# Nanobody mutations against elongation factor 1-beta

The target was elongation factor 1-beta from Thermococcus kodakarensis.

Target sequence: MSDYNLVGVIKVMPTDPDVNLDELEEKLKAVIPEKYGLAKVEREPIAFGLVALKFYVLGRDEEGYSFDEVADIFRQVENVESAEVETVSRI

Starting nanobody, numbered sequentially along the chain: QVQLQESGGGLVQAGGSLRLSCAASGNIRRSSIMGWYRQAPGKEREFVASILGDRYKWYADSVKGRFTISRDNAKNTVYLQMNSLKPEDTAVYYCAVWQFRFGRPGGGPSYWGQGTQVTVSS

Computed backbone of the complex, before any changes:
Amino acid sequence: MSDYNLVGVIKVMPTDPDVNLDELEEKLKAVIPEKYGLAKVEREPIAFGLVALKFYVLGRDEEGYSFDEVADIFRQVENVESAEVETVSRI
Amino acid sequence: QVQLQESGGGLVQAGGSLRLSCAASGNIRRSSIMGWYRQAPGKEREFVASILGDRYKWYADSVKGRFTISRDNAKNTVYLQMNSLKPEDTAVYYCAVWQFRFGRPGGGPSYWGQGTQVTVSS
Repeated sequence: MSDYNLVGVIKVMPTDPDVNLDELEEKLKAVIPEKYGLAKVEREPIAFGLVALKFYVLGRDEEGYSFDEVADIFRQVENVESAEVETVSRI
Repeated sequence: QVQLQESGGGLVQAGGSLRLSCAASGNIRRSSIMGWYRQAPGKEREFVASILGDRYKWYADSVKGRFTISRDNAKNTVYLQMNSLKPEDTAVYYCAVWQFRFGRPGGGPSYWGQGTQVTVSS
């Protein structure tokens, strides 16, 4: 199996500051399709107690990989206000 | 299996610099995170820095601006340039690798080195 060669940073905004970020993070990890990797989840304070989750998702520059697909899946999870692909970089 | 060997530790005066190296044996992927933790006597092991590929870098707040992490993927080696060293940087520094092939997000490192002592005298 070839190594991953792309990282997509998906920024997830919770619906409100009271959302349990540990639980949300674990739910989001669990719904990433198995073919992708996950390098890191970073927490970014925004304002008024609201904290974004940034998922560094690993993929490949080939058919069958789309970071927008992962963002779409994230948007369907409870307590997600938004999920957007922030950057895509070659690694 | 991956084995990690640190080097470059030693005794240095406050304000000085050291460069740590960690060579990995075995197959390390570019998609793996490599990094450093440190442990001072009587304290818990704490995160210092990590790098994904040769581009995405993360630092503990206590070392930002003083430490720089870098990686040579051809040599399977990660480096930690430590400048403006303080006595509170005294610790055993451990090289670490996170293996993410199996989707283990947020977990601790998969492999640890033996550690190298860094001592900063006042």

All structures and binding outcomes were computed predictions, not measurements.

## Round 1: R to V at position 55

Scored R to V at position 55. Predicted verdict: gain. In CDR2, R55 had only grazed target R90, whereas V55 packed against target I91. Binder L52 also reached target V7, and binder Y56 gained a hydrogen bond to target T87. Trading a positive charge beside another arginine for a small hydrophobic group probably helped. This variant became the incumbent.

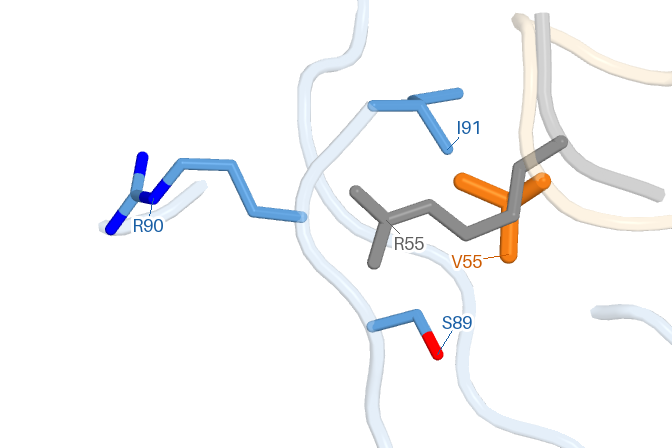
R to V at position 55 near target S89, R90 and I91, with the old side chain gray, the new one orange and target residues blue. These views use one predicted model apiece and draw its polar contacts as dashes; a bond that most other predictions lack is treated as absent in the text.

## Round 2: W to F at position 58

Flagging W to F at position 58: probably looser than the incumbent. Both CDR2 rings lay against target K40 and Y56, but phenylalanine lacks the ring NH with which tryptophan had hydrogen-bonded to target E42. Losing that bond, and a backbone bond between binder S31 and target D3, may explain the decline. W58 stayed.

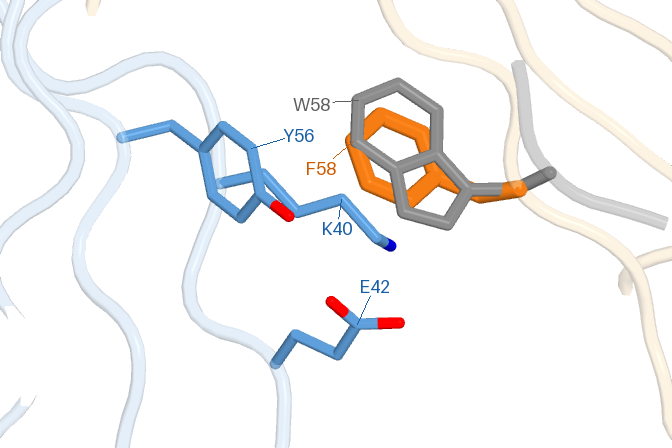
W to F at position 58, with target K40, E42 and Y56.

## Round 3: I to E at position 33, W to F at 58, F to P at 102

Together, I to E at position 33, W to F at 58 and F to P at 102 boosted predicted affinity. In CDR1, E33 only brushed target A39 and K40, where isoleucine had packed. In CDR3, P102 touched target M1 in place of I32 and G37, and neighboring G103 formed a backbone hydrogen bond with target E34.

F58 again lacked the bond to target E42. Since it had fared worse alone, the benefit probably involved one or both of the other mutations. All three were carried forward.

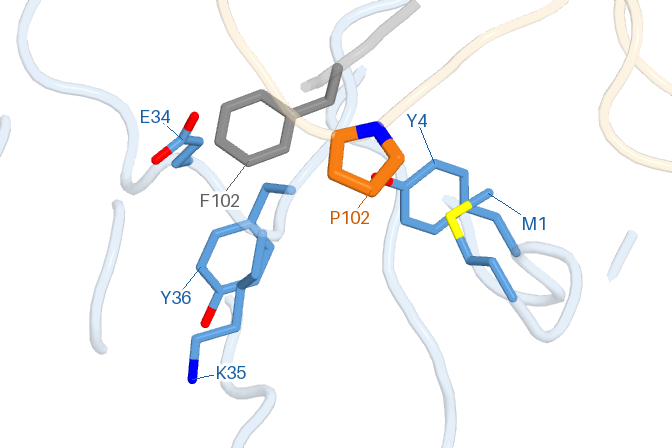
F to P at position 102, with the old binder laid onto the new pose, near target M1, Y4, E34, K35 and Y36.

## Round 4: R to F at position 29

Predicted binding with R to F at position 29 trailed that of the incumbent. Either CDR1 side chain rested on target D3, so the contacts did not explain the difference, although a positive charge may suit that acidic neighbor. R29 stayed.

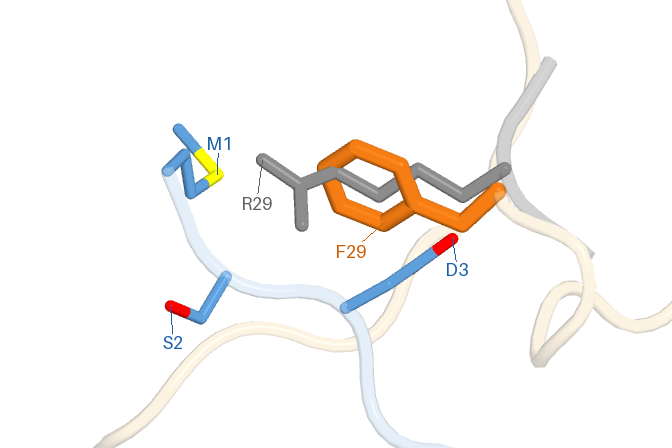
R to F at position 29, with target M1, S2 and D3.

## Round 5: P to Y at position 109

Scored P to Y at position 109. Predicted verdict: large loss. Neither residue touched the target consistently, but binder P105 lost its packing on target L38. Proline restricts the backbone, so P109 may have been shaping CDR3 from outside the interface. It was retained.

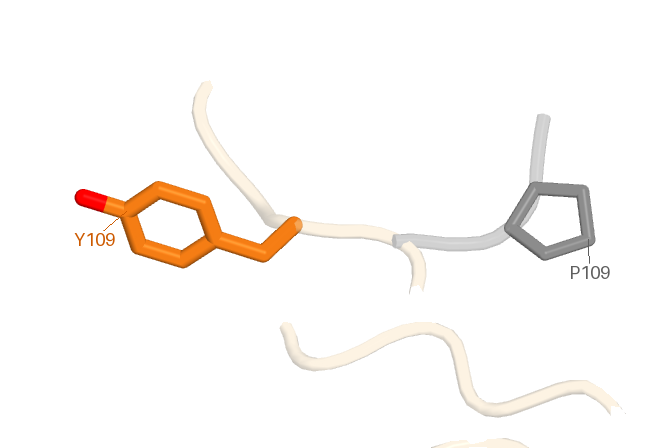
P to Y at position 109, with the old binder laid onto the new pose and no target residue near enough to draw.

## Round 6: P to A at position 105

Flagging P to A at position 105: probably indistinguishable from the incumbent. Proline had packed against target K29 and L38, while the smaller alanine only skimmed L38. A new contact between binder P102 and target K35 may have compensated. The incumbent was unchanged.

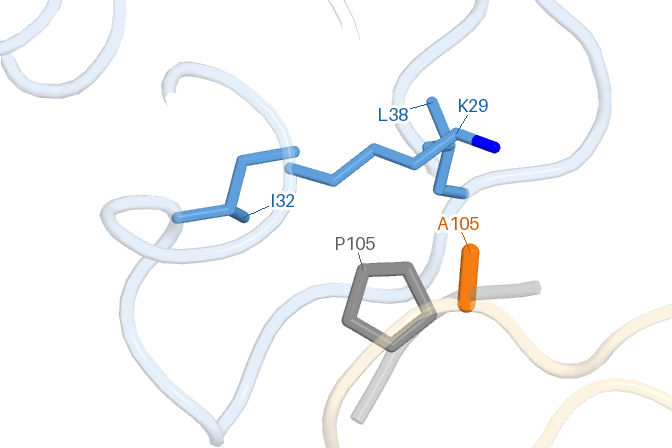
P to A at position 105, with target K29, I32 and L38.

## Round 7: P to L at position 102

Mutating P to L at position 102 compromised predicted affinity. Leucine reached target Y4 and R60 instead of M1, and binder F47 picked up target K40. However, binder F100 left target L38, and binder S31 lost its backbone bond to target D3. Proline's effect on loop shape may have mattered more than the added packing. P102 stayed.

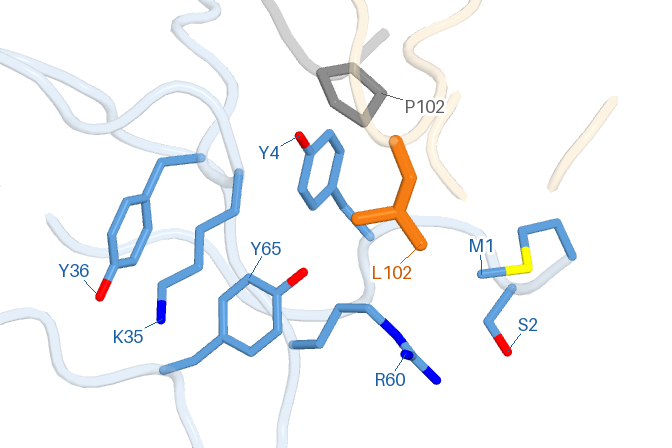
P to L at position 102, with nearby target residues including M1, Y4 and R60.

## Round 8: F to E at position 58

Predicted binding with F to E at position 58 surpassed that of the incumbent. The local contacts did not explain this: the ring's packing on target K40, E42 and Y56 disappeared, and E58 sat near the like charge of target E42.

The pose shifted, however. Binder S31 moved from target Y4 to L58, binder E33 settled against target K40, and binder L52 met target Y56. In CDR3, G103 gave up target E34 for backbone bonds to E25 and V41, and R104 formed a salt bridge with target E26. The gain probably came from this new seating, and the variant became the incumbent.

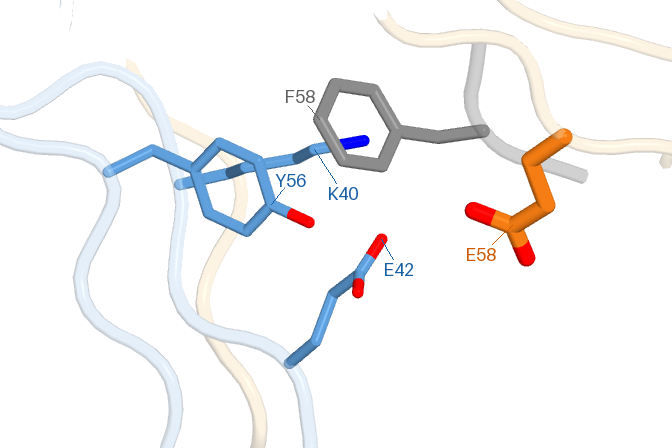
F to E at position 58, with target K40, E42 and Y56.

## Round 9: S to H at position 31, P to H at 102, G to H at 103

Scored histidine in place of S31, P102 and G103. Predicted verdict: large loss. No reliable binding mode emerged. S31 had hydrogen-bonded to target D3, and the G103 backbone to target E25 and V41. Bulky rings may have crowded these close approaches, though no single mutation could be blamed. None was kept.

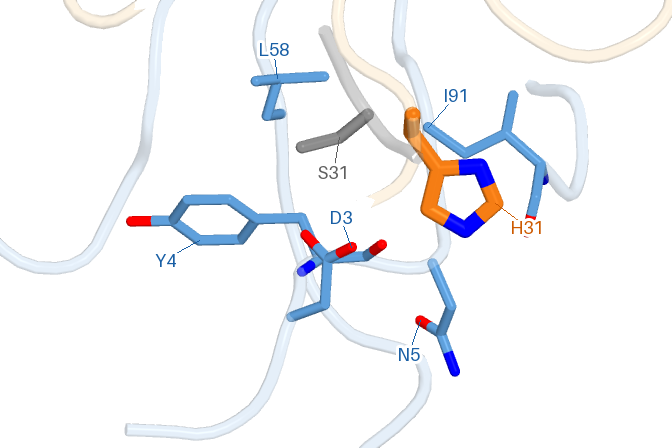
S to H at position 31, with the variant laid onto the earlier pose, near target D3, Y4, N5, L58 and I91.

## Round 10: R to L at position 29, F to L at 100, P to I at 102

Flagging R to L at position 29, F to L at 100 and P to I at 102: probably far looser than the incumbent. L29 still touched target D3, but the pose moved. F100 had covered target K29 and the strand from L38 to V41, whereas L100 reached only target Y4. I102 lay on target G37, and binder R101 lost its backbone pairing with target A39. The weakened hold on that strand was a likely cause, and all three were discarded.

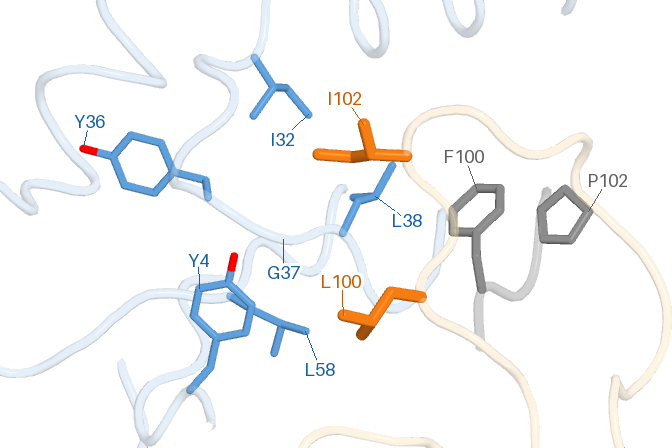
F to L at position 100 and P to I at 102, with the old binder laid onto the new pose, near target Y4, G37 and L38.

## Round 11: Y to L at position 56

Mutating Y to L at position 56 severely compromised predicted affinity, and the complex could not be modelled with confidence. The CDR2 tyrosine had packed on target V7, V9, Y56 and S89 while hydrogen-bonding to T87 and S89. Leucine has neither the broad ring nor the hydroxyl, and this patch of sheet probably rewarded both. Tyrosine stayed.

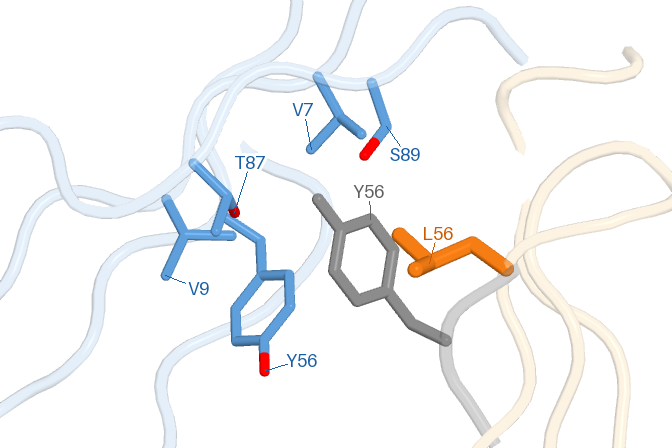
Y to L at position 56, with target V7, V9, Y56, T87 and S89.

## Round 12: D to G at position 54, Y to I at 56, E to F at 58

Predicted binding with D to G at position 54, Y to I at 56 and E to F at 58 fell short of the incumbent's. G54 gave up a faint contact with target R90. I56 still packed on target V7 and Y56 but lacked the bonds to T87 and S89. F58 regained its ring contacts, while the pose shifted and binder E33 left target K40. The decline fitted rounds 8 and 11, although the individual effects were not separable. The incumbent stood.

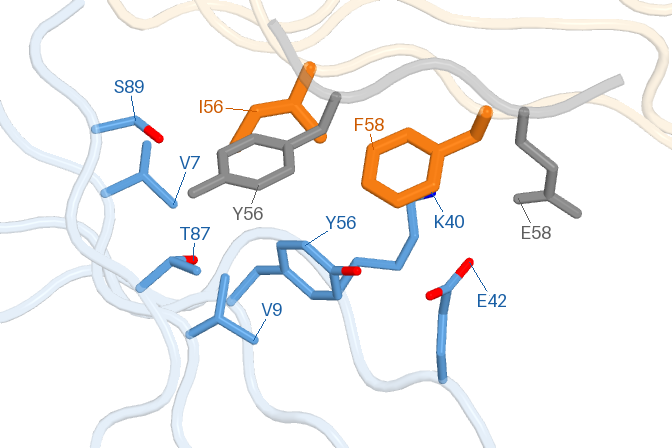
Y to I at position 56 and E to F at 58, with target residues including V7, K40, E42, Y56 and S89.

## Round 13: S to H at position 31, S to Q at 50, R to W at 104

Scored S to H at position 31, S to Q at 50 and R to W at 104. Predicted verdict: large loss. The model gave no dependable placement. S50 had made no lasting contact, but S31 had bonded to target D3, and tryptophan could not reproduce the salt bridge from R104 to target E26. Either change might have contributed, and none of the three was adopted.

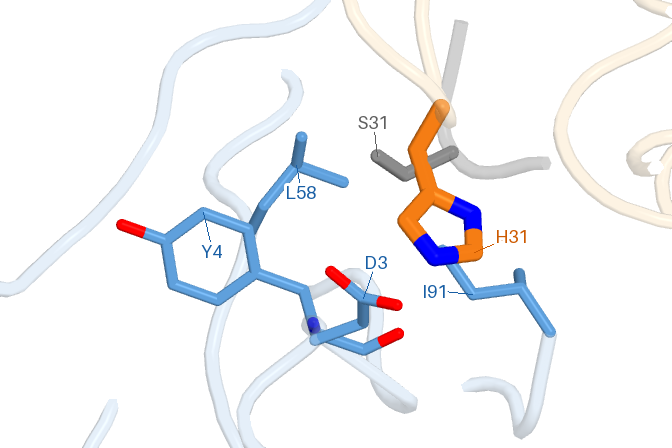
S to H at position 31, with target D3, Y4, L58 and I91.

## Round 14: R to H at position 30, L to K at 52, F to M at 100

Flagging R to H at position 30, L to K at 52 and F to M at 100: probably much looser than the incumbent. The binder's position became uncertain. R30 had bonded to target D3 through its backbone, which histidine could in principle also do. Likelier causes were a charge where L52 had packed on target A39 and Y56, and a flexible chain replacing the F100 ring. The set was dropped.

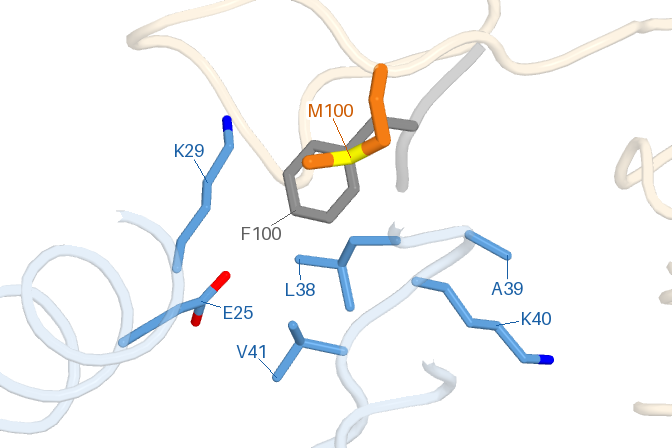
F to M at position 100, with the variant laid onto the earlier pose, near target E25, K29 and L38 to V41.

## Round 15: R to D at position 104

Mutating R to D at position 104 sharply compromised predicted affinity. Arginine had made a backbone bond to target E25 and a salt bridge to E26. Aspartate, presumably repelled by this acidic helix, made no stable contact. The pose shifted and binder F100 lost target K29, L38 and V41. A new salt bridge between binder E58 and target K40 evidently did not compensate. R104 stayed.

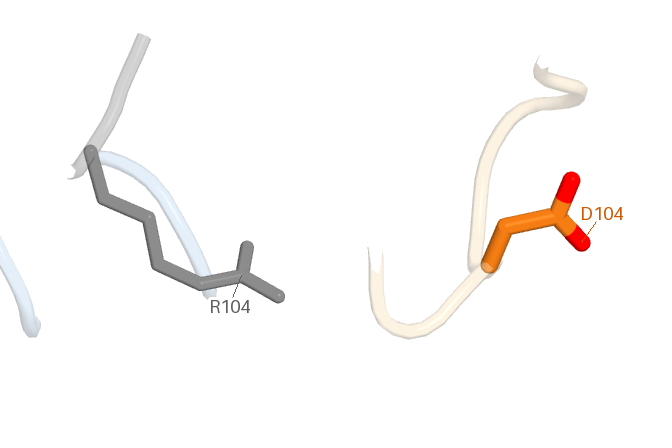
R to D at position 104, with the old binder laid onto the new pose and no target residue near enough to draw.

## Round 16: L to M at position 52

Predicted binding with L to M at position 52 lagged far behind the incumbent's. Methionine kept target A39 and reached V7 and I91, but left target Y56. As the pose shifted, binder Y56 lost its packing on target V9 and Y56, and binder R29 lost target D3. The longer side chain may have unseated neighbors that compact leucine accommodated. L52 stayed.

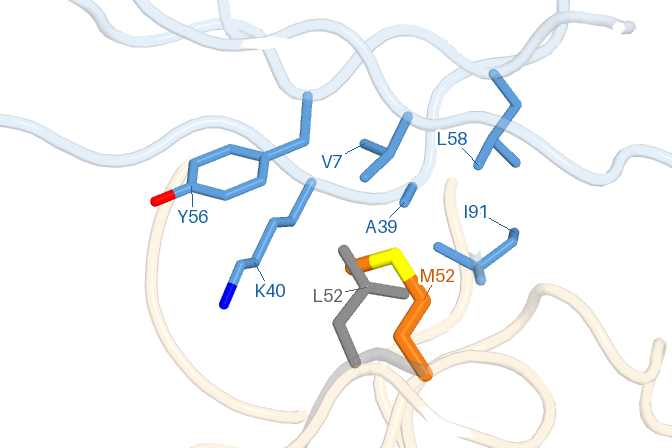
L to M at position 52, with target residues including V7, A39, Y56 and I91.

## Round 17: P to I at position 102

Scored P to I at position 102. Predicted verdict: large loss. No convincing complex was modelled, although proline had only grazed target E25 and V41. Its role was probably structural, holding R101 and G103 in place for their backbone bonds. This mutation alone could therefore have accounted for the loss in round 10. P102 stayed.

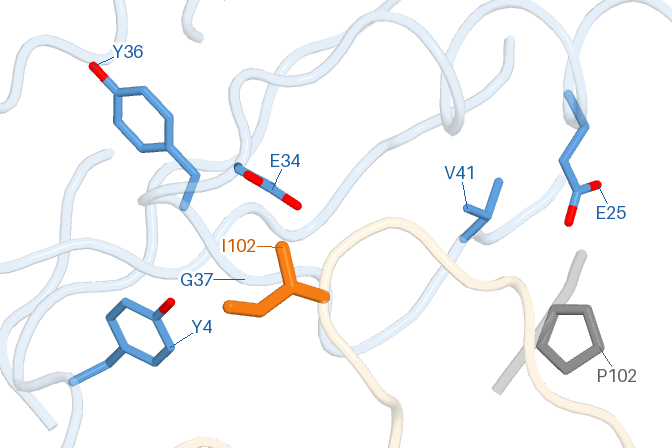
P to I at position 102, with the variant laid onto the earlier pose, near target residues including E25, G37 and V41.

## Round 18: P to M at position 102

Flagging P to M at position 102: probably looser than the incumbent. Methionine made the same light contacts with target E25 and V41, but binder R104 lost its salt bridge to target E26. This again suggested that proline set the shape of the loop, and it was retained.

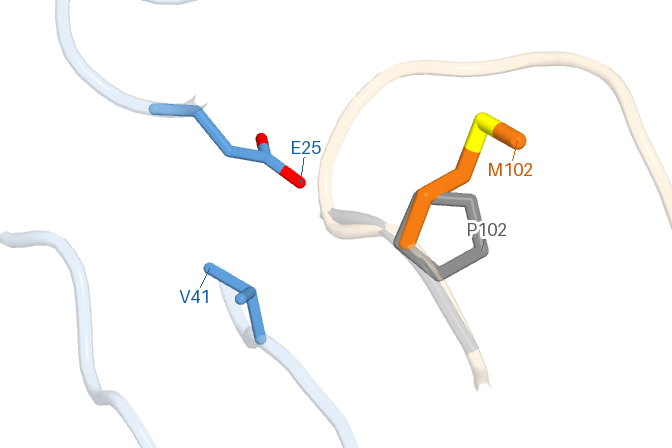
P to M at position 102, with target E25 and V41.

## The best design

The round 8 variant was the best overall and was predicted to bind far better than the start, with a confidently modelled interface. It carried I to E at position 33, R to V at 55, W to E at 58 and F to P at 102.

Final sequence: QVQLQESGGGLVQAGGSLRLSCAASGNIRRSSEMGWYRQAPGKEREFVASILGDVYKEYADSVKGRFTISRDNAKNTVYLQMNSLKPEDTAVYYCAVWQFRPGRPGGGPSYWGQGTQVTVSS

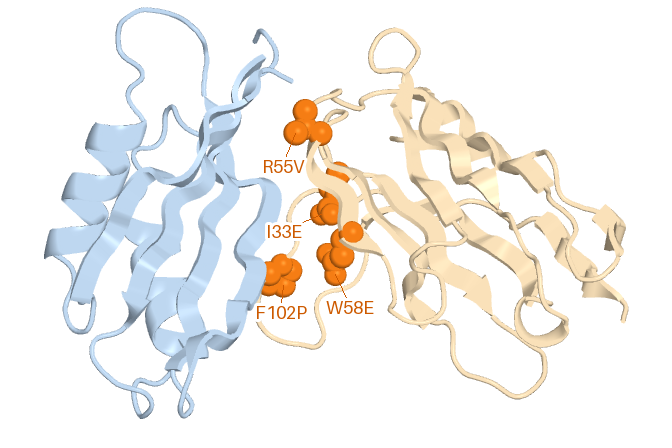
The whole final complex, with the target pale blue, the binder pale orange and side chains that differ from the start as orange spheres.

## What the predictions favored for this target

The predictions favored a CDR3 laid along the target strand from L38 to V41. Binder F100 supplied a broad hydrophobic ring, R101 and G103 supplied backbone hydrogen bonds, and R104 offered a positive charge to the helix bearing target E25 and E26. Prolines at binder positions 102 and 109 were preferred, probably for loop shape, while position 105 tolerated alanine in an earlier pose.

On the target's sheet, the predictions favored tyrosine at binder position 56, packing on target V7, V9 and Y56 and bonding to T87 and S89, supported by a compact leucine at binder position 52. Valine beat arginine at position 55. Glutamate beat phenylalanine at 58, apparently by changing the pose. In CDR1, E33 formed a salt bridge with target K40, while R29, R30 and S31 held target D3.

The predictions argued against an acid at binder position 104, an aliphatic residue at 56, methionine at 52, phenylalanine at 29, and replacing P102 or P109. Histidine at 31 and substitutes for F100 also accompanied large predicted losses, but only alongside other mutations.